# Mutating a nanobody against a Cardiobacteriaceae pyrophosphokinase

The target is 2-amino-4-hydroxy-6-hydroxymethyldihydropteridine pyrophosphokinase from Cardiobacteriaceae.

Target sequence: MHQHHTWIAFGSNQDQPIQQLLVARNRLAQHSGVTEIKASSLYKTPPWGYEQQPDFYNAVIHYKTNLSPLKLLELLQTIEQEQHRMRTIKNGPRTLDLDILLFDNETLETDLLTLPHPRMHERAFVIQPLTEISPNICIGKYGKAEALLKQLDTSHQTKLKIEYWK

Starting nanobody, numbered sequentially rather than by an antibody scheme: EVQLQESGGGLVQAGGSLRLSCAASGSIFSLAEMGWYRQAPGKQREVVAVIYRYGVTNYVDSVKGRFTISRDNAKNTVYLQMNSLKPEDTAVYYCNVRKPLSYGEREWGKGTLVTVSS

Co-folded model of the target and the binder:
Amino acid sequence: MHQHHTWIAFGSNQDQPIQQLLVARNRLAQHSGVTEIKASSLYKTPPWGYEQQPDFYNAVIHYKTNLSPLKLLELLQTIEQEQHRMRTIKNGPRTLDLDILLFDNETLETDLLTLPHPRMHERAFVIQPLTEISPNICIGKYGKAEALLKQLDTSHQTKLKIEYWK
Amino acid sequence: EVQLQESGGGLVQAGGSLRLSCAASGSIFSLAEMGWYRQAPGKQREVVAVIYRYGVTNYVDSVKGRFTISRDNAKNTVYLQMNSLKPEDTAVYYCNVRKPLSYGEREWGKGTLVTVSS
């Protein structure tokens, strides 16, 4: 049995976003091919100008898995679909984002999947939670998460203390 | 930046078919979740079909079995094949894209009118 390491970004900004993230995390925990290693705190990013758009809630979770990158992707898509199906869509889209950031040290560029995730190195809301749980992780040619974090503006990020998320 | 342009709308008799196209400009199309939404007069905009960035599709129940969403990554284009059209399908149809790692933001096209006569 092959064991791989993967980091998944969780994000939501509508329709009870923290609840959506909790449901997704629990759904992944039920899958036998995926084992949670370490979860970051939840982070909140308010919109520019305050009160004009919903706050964005996100975290990064480190997993072990015996799934291939494409099978893991299929699982994440299924979870996203399940949560969208459980809500009415008459009032517009409901968002839950589950993104594969890294899979071992693999570099992959296909029509289906790009690893490391494109532009993740430019996103403070990705790099900050990633650094919390894996400060020495390398992001391809861009270097260590810890070093990248020093170059990013994190002033809009709020680290949340949510007891039932830990 | 992504810009979206819909085409293929028009007037069609009930039971007929139309194929909508949505051309996207930009480099994120193969990784993007895209969808078709519609807005009937006096009604809220509603989702019709979604194609996720990995080819998985989903449909609102009222169009299942009649509508098919697909994409051509080489042409940066998403399609909606609409078969067995009903007067209830009359609406302005909008294409959109949801960008990854972007707080769930969507870009919308300007829409294309579909009118289904009985």
């Amino acid at each position: 049995m092959h064991q791989h390491h993967t980091w998944i970004a969780f994000g939501s900004n509508q329709d009870q976003p923290i609840q959506q993230l909790l449901v997704a995390r629990n759904r992944l925990a039920q899958h036998s091919g995926v084992t949670e290693i370490k979860a970051s705190s939840l982070y909140k990013t308010p919109p520019w100008g305050y009160e004009q758009q919903p706050d964005f809630y996100n975290a990064v979770i480190h997993y072990k898995t015996n799934l291939s990158p494409l099978k893991l992707l299929e699982l994440l898509q299924t979870i996203e679909q399940e949560q969208h199906r459980m809500r009415t869509i008459k009032n517009g889209p409901r968002t839950l984002d589950l993104d594969i950031l890294l899979f071992d040290n693999e570099t992959l560029e296909t029509d289906l999947l790009t690893l490391p995730h494109p532009r993740m190195h430019e996103r403070a809301f990705v790099i900050q939670p990633l650094t919390e749980i894996s400060p020495n992780i390398c992001i391809g040619k861009y270097g260590k998460a810890e070093a990248l974090l020093k170059q990013l503006d994190t002033s809009h990020q709020t680290k949340l203390k949510i007891e039932y998320w830990k | 930046e992504v810009q979206l342009q819909e085409s293929g709308g028009g007037l069609v008799q009930a039971g007929g078919s139309l194929r909508l196209s949505c051309a996207a400009s930009g480099s994120i199309f193969s990784l993007a979740e895209m969808g078709w939404y519609r807005q009937a007069p006096g009604k809220q905009r509603e989702v019709v079909a979604v194609i996720y960035r990995y080819g998985v599709t989903n449909y609102v129940d009222s169009v299942k079995g009649r509508f098919t969403i697909s994409r051509d990554n080489a042409k940066n284009t998403v399609y909606l094949q609409m078969n067995s059209l009903k007067p209830e399908d009359t609406a302005v149809y909008y294409c959109n894209v949801r960008k990854p790692l972007s707080y769930g933001e969507r870009e919308w096209g300007k829409g294309t009118l579909v009118t289904v006569s009985s």

All structures and binding outcomes here are computed predictions, and none has been measured in an experiment.

## Leu101 to Val

Changing the binder's Leu101 to Val, in CDR3, is predicted to impair binding. The leucine sits against the target's Asp99, Leu101, His117, Met120, Phe125 and Val126, and its backbone hydrogen bonds to target Arg123. With valine, the nanobody cannot be placed reliably. The shorter, beta-branched side chain probably fills this partly hydrophobic pocket less well.

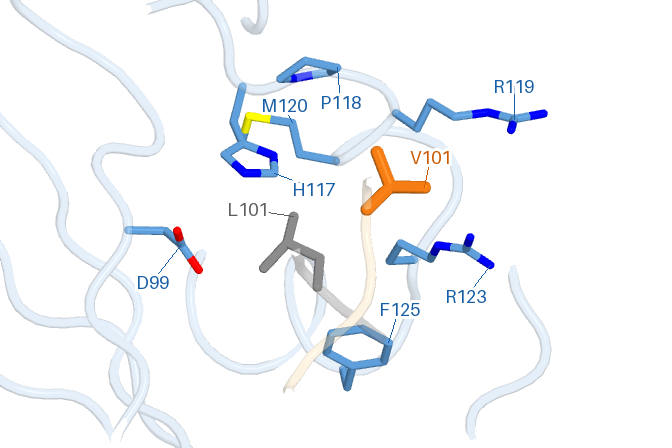
Leu101 to Val, with the old side chain in gray, the new one in orange and target residues, including His117, Met120 and Phe125, in blue. Each close-up shows one of several predicted models, with close polar atoms joined by dashes; the discussion ignores those that don't recur across predictions.

## Leu101 to Lys

The binder variant Leu101 to Lys also ranks lower than the starting design. Its pose is too uncertain to give new contacts. Lysine has the length that valine lacks, but it may pay for burying a charge near the target's Met120 and Phe125.

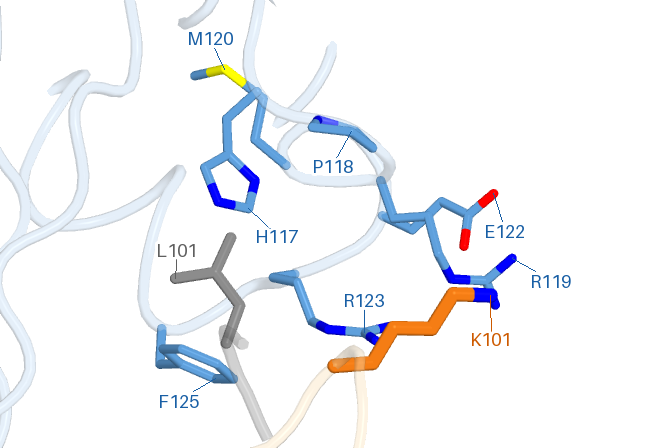
Leu101 to Lys, laid onto the earlier design's pose, with target His117, Met120, Glu122 and Phe125.

## Pro100 to Gly

Predicted affinity decreases with Pro100 to Gly in CDR3. The proline only grazes the target's Asp99 and His117, and the variant has no dependable pose, so contacts explain little. Glycine may loosen the loop that positions the binder's Leu101.

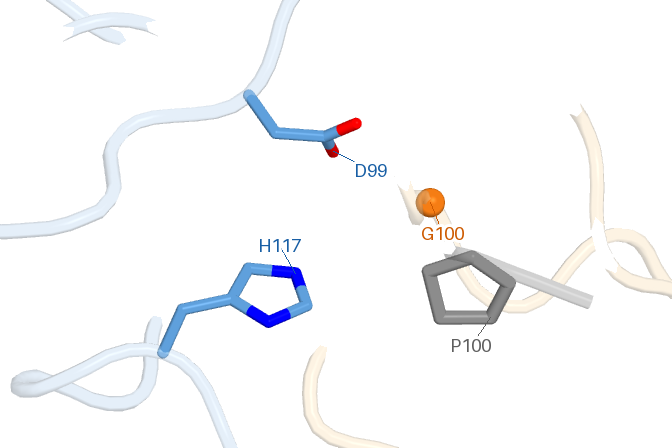
Pro100 to Gly, beside target Asp99 and His117.

## Arg106 to Gln

Arg106 to Gln, further along CDR3, leaves predicted affinity about the same and is not kept. Arginine rests on target Pro93, whereas glutamine just brushes target Glu51 and Gln53. The binder's Pro100 and Leu101 pick up contacts with target Arg119, while that leucine loses target Phe125, so gains and losses may cancel.

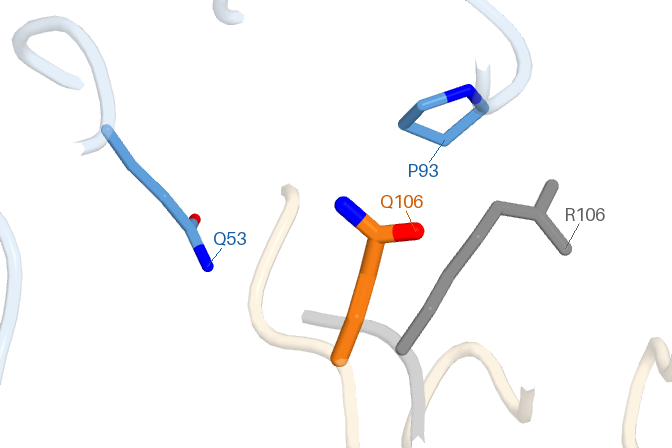
Arg106 to Gln, with target Gln53 and Pro93.

## Val56 to Thr

In CDR2, Val56 to Thr ranks about level with the starting design, which stays the running best. Threonine has much the same shape as valine, keeps the packing against target Gln81 and adds a hydrogen bond to it. That bond may only repay the cost of taking the hydroxyl out of water.

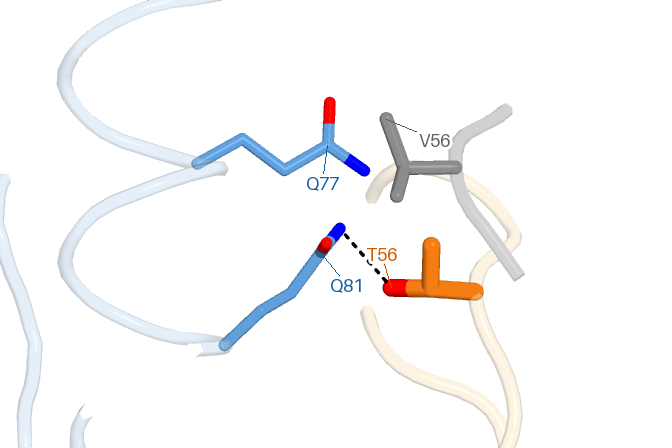
Val56 to Thr, near target Gln77 and Gln81.

## Leu101 to Arg

Mutating the binder's Leu101 to Arg is expected to reduce affinity. Arginine could in principle pair with target Asp99, one of the leucine's neighbors, but no trustworthy pose emerges. Together with valine and lysine, this suggests that the pocket prefers an uncharged side chain of leucine's size and shape.

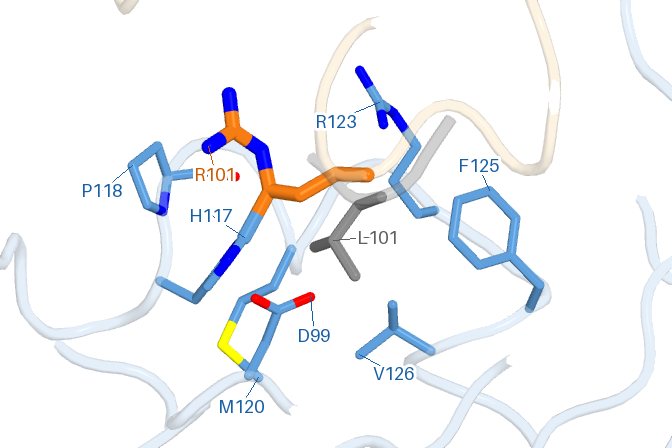
Leu101 to Arg, among target Asp99, His117, Met120, Arg123 and Phe125.

## Glu105 to Trp

Glu105 to Trp in CDR3 is predicted to improve binding, and this variant becomes the running best. The glutamate has no lasting contact with the target, while tryptophan lies against the target's Pro47, Trp48, Tyr50 and Gln53. A broad indole ring plausibly suits this patch of proline and aromatic side chains.

The pose also shifts. Framework Val47 reaches target Pro93, and the backbones of binder Gly104 and Arg106 hydrogen bond to target Asn13 and Gln53, respectively. Some of the gain may come from this reseating.

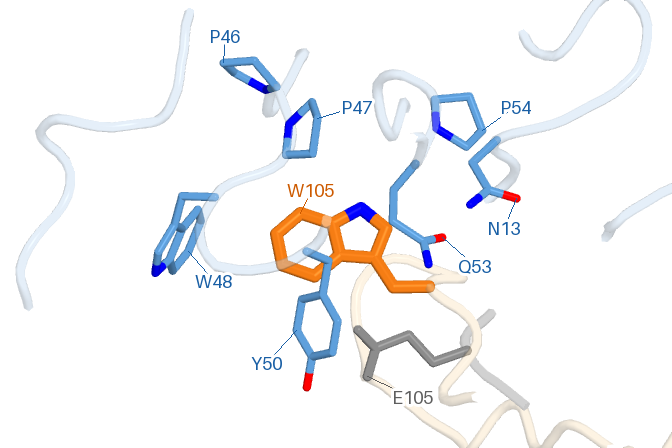
Glu105 to Trp, with target Pro47, Trp48, Tyr50 and Gln53.

## Val50 to Ala

Added to the Trp105 design, Val50 to Ala in CDR2 makes no clear difference by the score and is not carried forward. Valine makes only glancing contact with target Pro93, as alanine does with target Met86. Binder Tyr54 meanwhile trades target Gln81 for Leu73. Neither side chain at position 50 seems to contribute much.

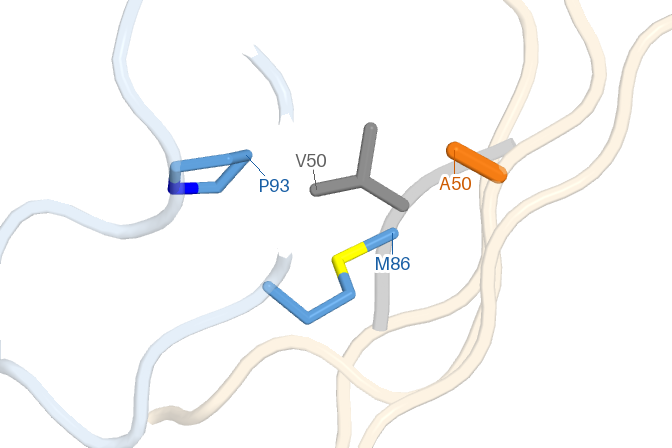
Val50 to Ala, near target Met86 and Pro93.

## Pro100 to Arg

Predicted affinity increases with Pro100 to Arg in CDR3, which joins Trp105 in the running best. Proline only skims the target's Asp99, His117 and Arg119. Arginine forms salt bridges with target Glu80, Asp97 and Asp99, packs against Asp97 and hydrogen bonds to the backbone of target Leu98.

Binder Arg53 gives up its own bonds to target Leu98 and Asp99, and binder Val56 gains contact with target His84. The new arginine appears to take over the acidic cluster and engage it more fully than Arg53 does in the earlier design.

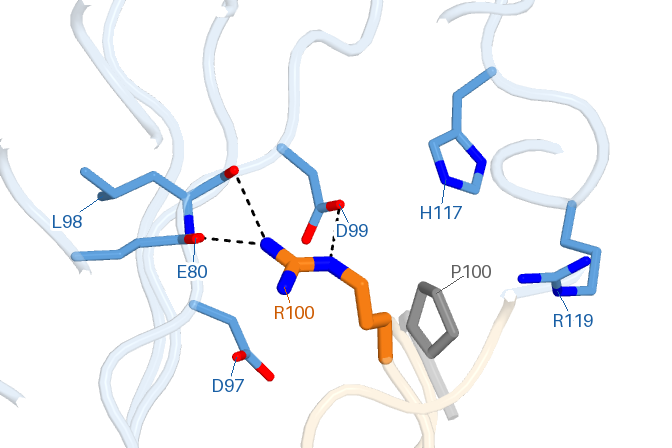
Pro100 to Arg, with target Glu80, Asp97, Leu98 and Asp99.

## Arg106 to Met

The CDR3 mutation Arg106 to Met ranks far lower than the running best. In the current pose, arginine hydrogen bonds to target Gln14 and, through its backbone, to target Gln53. Methionine keeps the backbone bond and leans on Gln53, but the bond to Gln14 goes, and binder Tyr103 comes off target Phe56.

The earlier tolerance of glutamine belongs to a pose without the Gln14 bond. The position may have become important with the shift, or it may simply need a polar side chain.

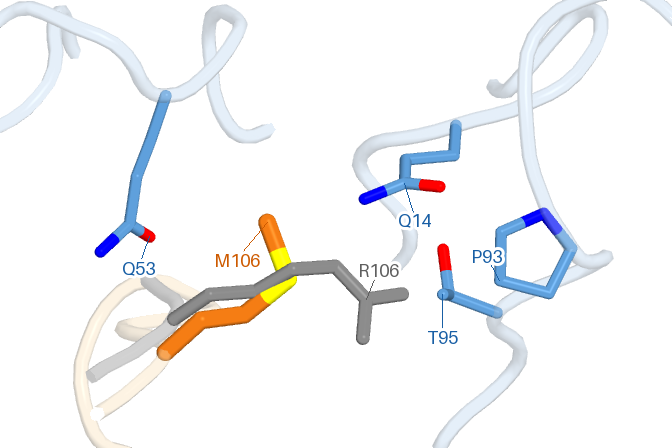
Arg106 to Met, with target Gln14, Gln53, Pro93 and Thr95.

## Arg100 to Ser

Changing the binder's Arg100 to Ser is expected to reduce affinity sharply. A hydrogen bond to target His117 replaces the salt bridges to target Glu80, Asp97 and Asp99. The pose moves too: binder Arg106 regains target Pro93, but binder Tyr52 loses its bond to target Arg94, and binder Val56 leaves target His84 and Arg85. Serine presumably lacks both the reach and the charge for the acidic cluster.

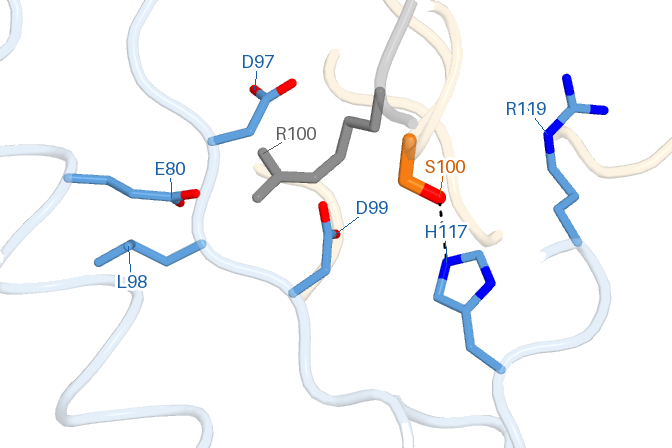
Arg100 to Ser, with target Glu80, Asp97, Asp99 and His117.

## Gly104 to Ser

Gly104 to Ser in CDR3 is far inferior by the score. Glycine's backbone hydrogen bond to target Asn13 gives way to simple packing against that residue, and binder Val56 loses target His84. The loop may need a backbone conformation here that glycine adopts more easily than other residues.

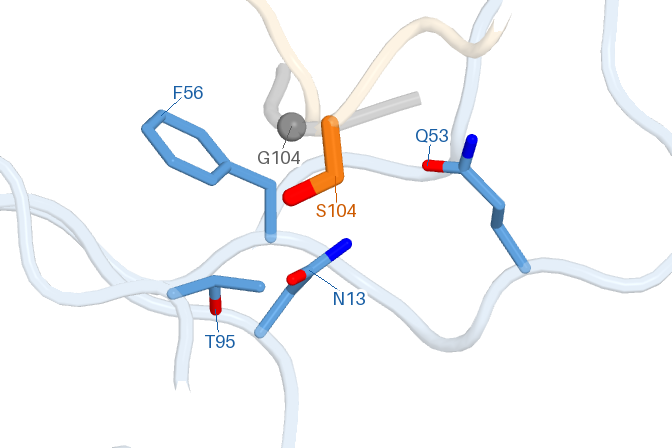
Gly104 to Ser, with target Asn13, Gln53, Phe56 and Thr95.

## Gly104 to Asn

At the same binder position, Gly104 to Asn is predicted to impair binding. Asparagine loses the bond to target Asn13 and finds no stable partner. Its neighbors suffer as well: binder Tyr103 leaves target Phe56, binder Trp105 leaves target Trp48, and binder Arg106 loses its backbone bond to target Gln53. This again points to loop geometry, although the contacts do not explain why the smaller serine costs more.

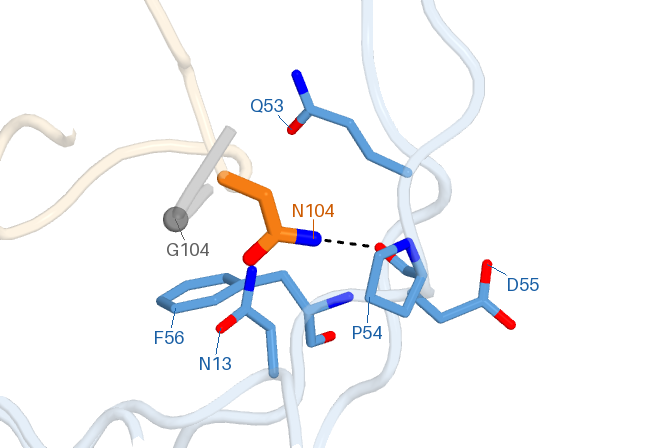
Gly104 to Asn, with target Asn13, Gln53 and Phe56.

## Tyr52 to Thr

Predicted affinity decreases with Tyr52 to Thr in CDR2. Both residues touch target His84, but only tyrosine hydrogen bonds to the backbone of target Arg94. The bond between binder Arg106 and target Gln14 also disappears. Threonine has a hydroxyl too, but is probably too short to bridge His84 and Arg94.

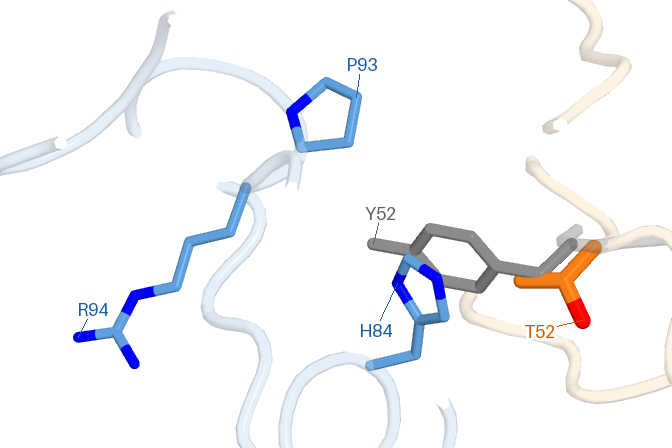
Tyr52 to Thr, with target His84, Pro93 and Arg94.

## Tyr103 to Lys

Tyr103 to Lys in CDR3 ranks about the same as the running best, so tyrosine stays. Lysine lies against the same target residues, Thr45, Phe56 and Phe125, and adds a backbone hydrogen bond to target Asn13. Its long run of methylene groups seems able to stand in for the ring.

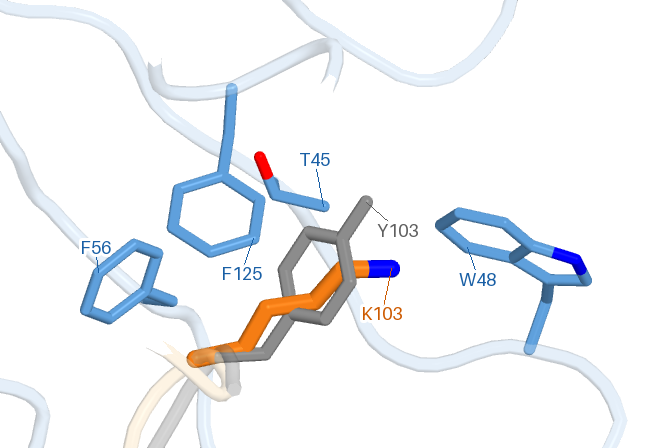
Tyr103 to Lys, with target Thr45, Trp48, Phe56 and Phe125.

## Tyr54 to Leu

Tyr54 to Leu in CDR2 is expected to enhance affinity, and it joins Arg100 and Trp105 in the running best. Tyrosine packs against the target's Glu80, Gln81 and His84, hydrogen bonding to His84 and to the backbone of the other two. Leucine simply rests on Gln77 and Gln81 of that helix, while binder Arg100 gains a backbone hydrogen bond to target Arg119.

The local contacts alone do not explain the gain. Perhaps the smaller side chain fits the helix more comfortably and lets CDR3 settle.

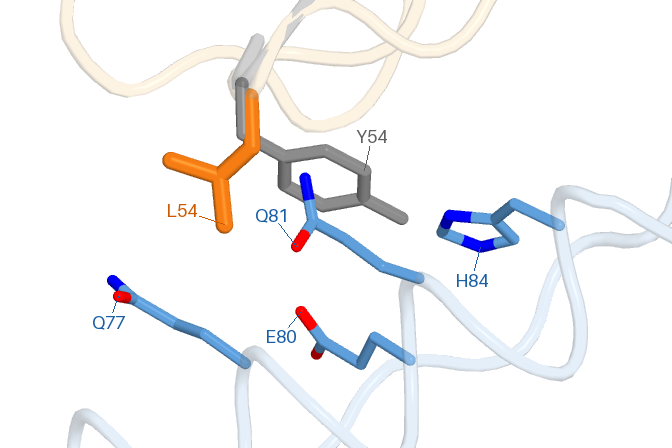
Tyr54 to Leu, with target Gln77, Glu80, Gln81 and His84.

## Tyr103 to Gly

With Tyr103 to Gly in CDR3, predicted affinity decreases steeply. Tyrosine covers the target's Thr45, Trp48, Phe56 and Phe125, whereas glycine hardly reaches the two phenylalanines. Binder Gly104 and Arg106 lose their hydrogen bonds to target Asn13 and Gln14, and binder Trp105 leaves target Gln53. A new contact between framework Val47 and target Gly92 does not compensate. Since lysine is tolerated, the likely requirement is a long side chain that fills the space and steadies the loop.

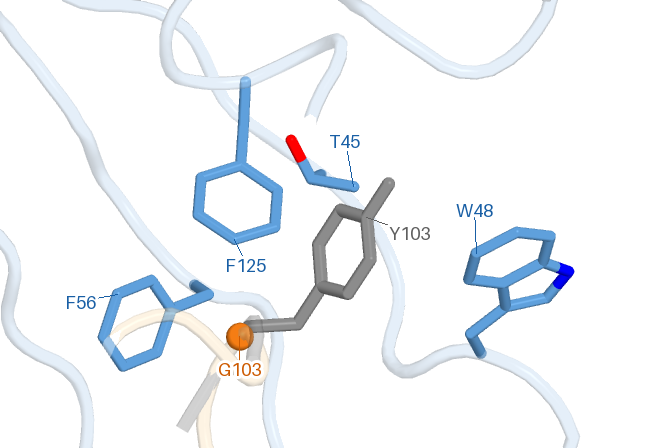
Tyr103 to Gly, with target Thr45, Trp48, Phe56 and Phe125.

## The final design

The best design overall carries Tyr54 to Leu, Pro100 to Arg and Glu105 to Trp. It ranks far higher than the starting nanobody, and its interface is predicted with confidence.

Final sequence: EVQLQESGGGLVQAGGSLRLSCAASGSIFSLAEMGWYRQAPGKQREVVAVIYRLGVTNYVDSVKGRFTISRDNAKNTVYLQMNSLKPEDTAVYYCNVRKRLSYGWREWGKGTLVTVSS

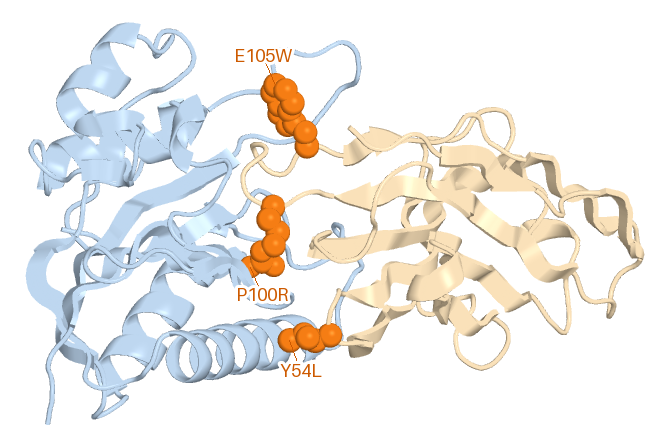
The whole final complex, with the target in pale blue, the binder in pale orange and the side chains that differ from the start as orange spheres.

## What this target wants from a binder

The predictions favor an interface carried mainly by CDR3. At binder position 100 they favor arginine, whose length and charge suit the target's Glu80, Asp97 and Asp99. Position 101 does best with leucine, in the pocket around target His117, Phe125 and Val126. Position 103 needs enough side chain to cover target Phe56 and Phe125, which tyrosine and lysine both supply. Glycine is preferred at 104 by target Asn13, tryptophan at 105 against target Trp48 and Gln53, and arginine at 106, where it reaches target Gln14.

In CDR2, the predictions favor tyrosine at 52, bridging target His84 and Arg94, and leucine at 54 against the target helix. Alanine at 50 and threonine at 56 are tolerated without clear benefit.

The changes to avoid, by these predictions, are a shorter or positively charged side chain at binder position 101, glycine or serine at 100, glycine at 103, an added side chain at 104, methionine at 106 and threonine at 52. An extra hydrogen bond is an unreliable guide on its own, since Thr56 adds one without ranking higher, while Leu54 gives up the tyrosine's bonds and is still predicted to bind better.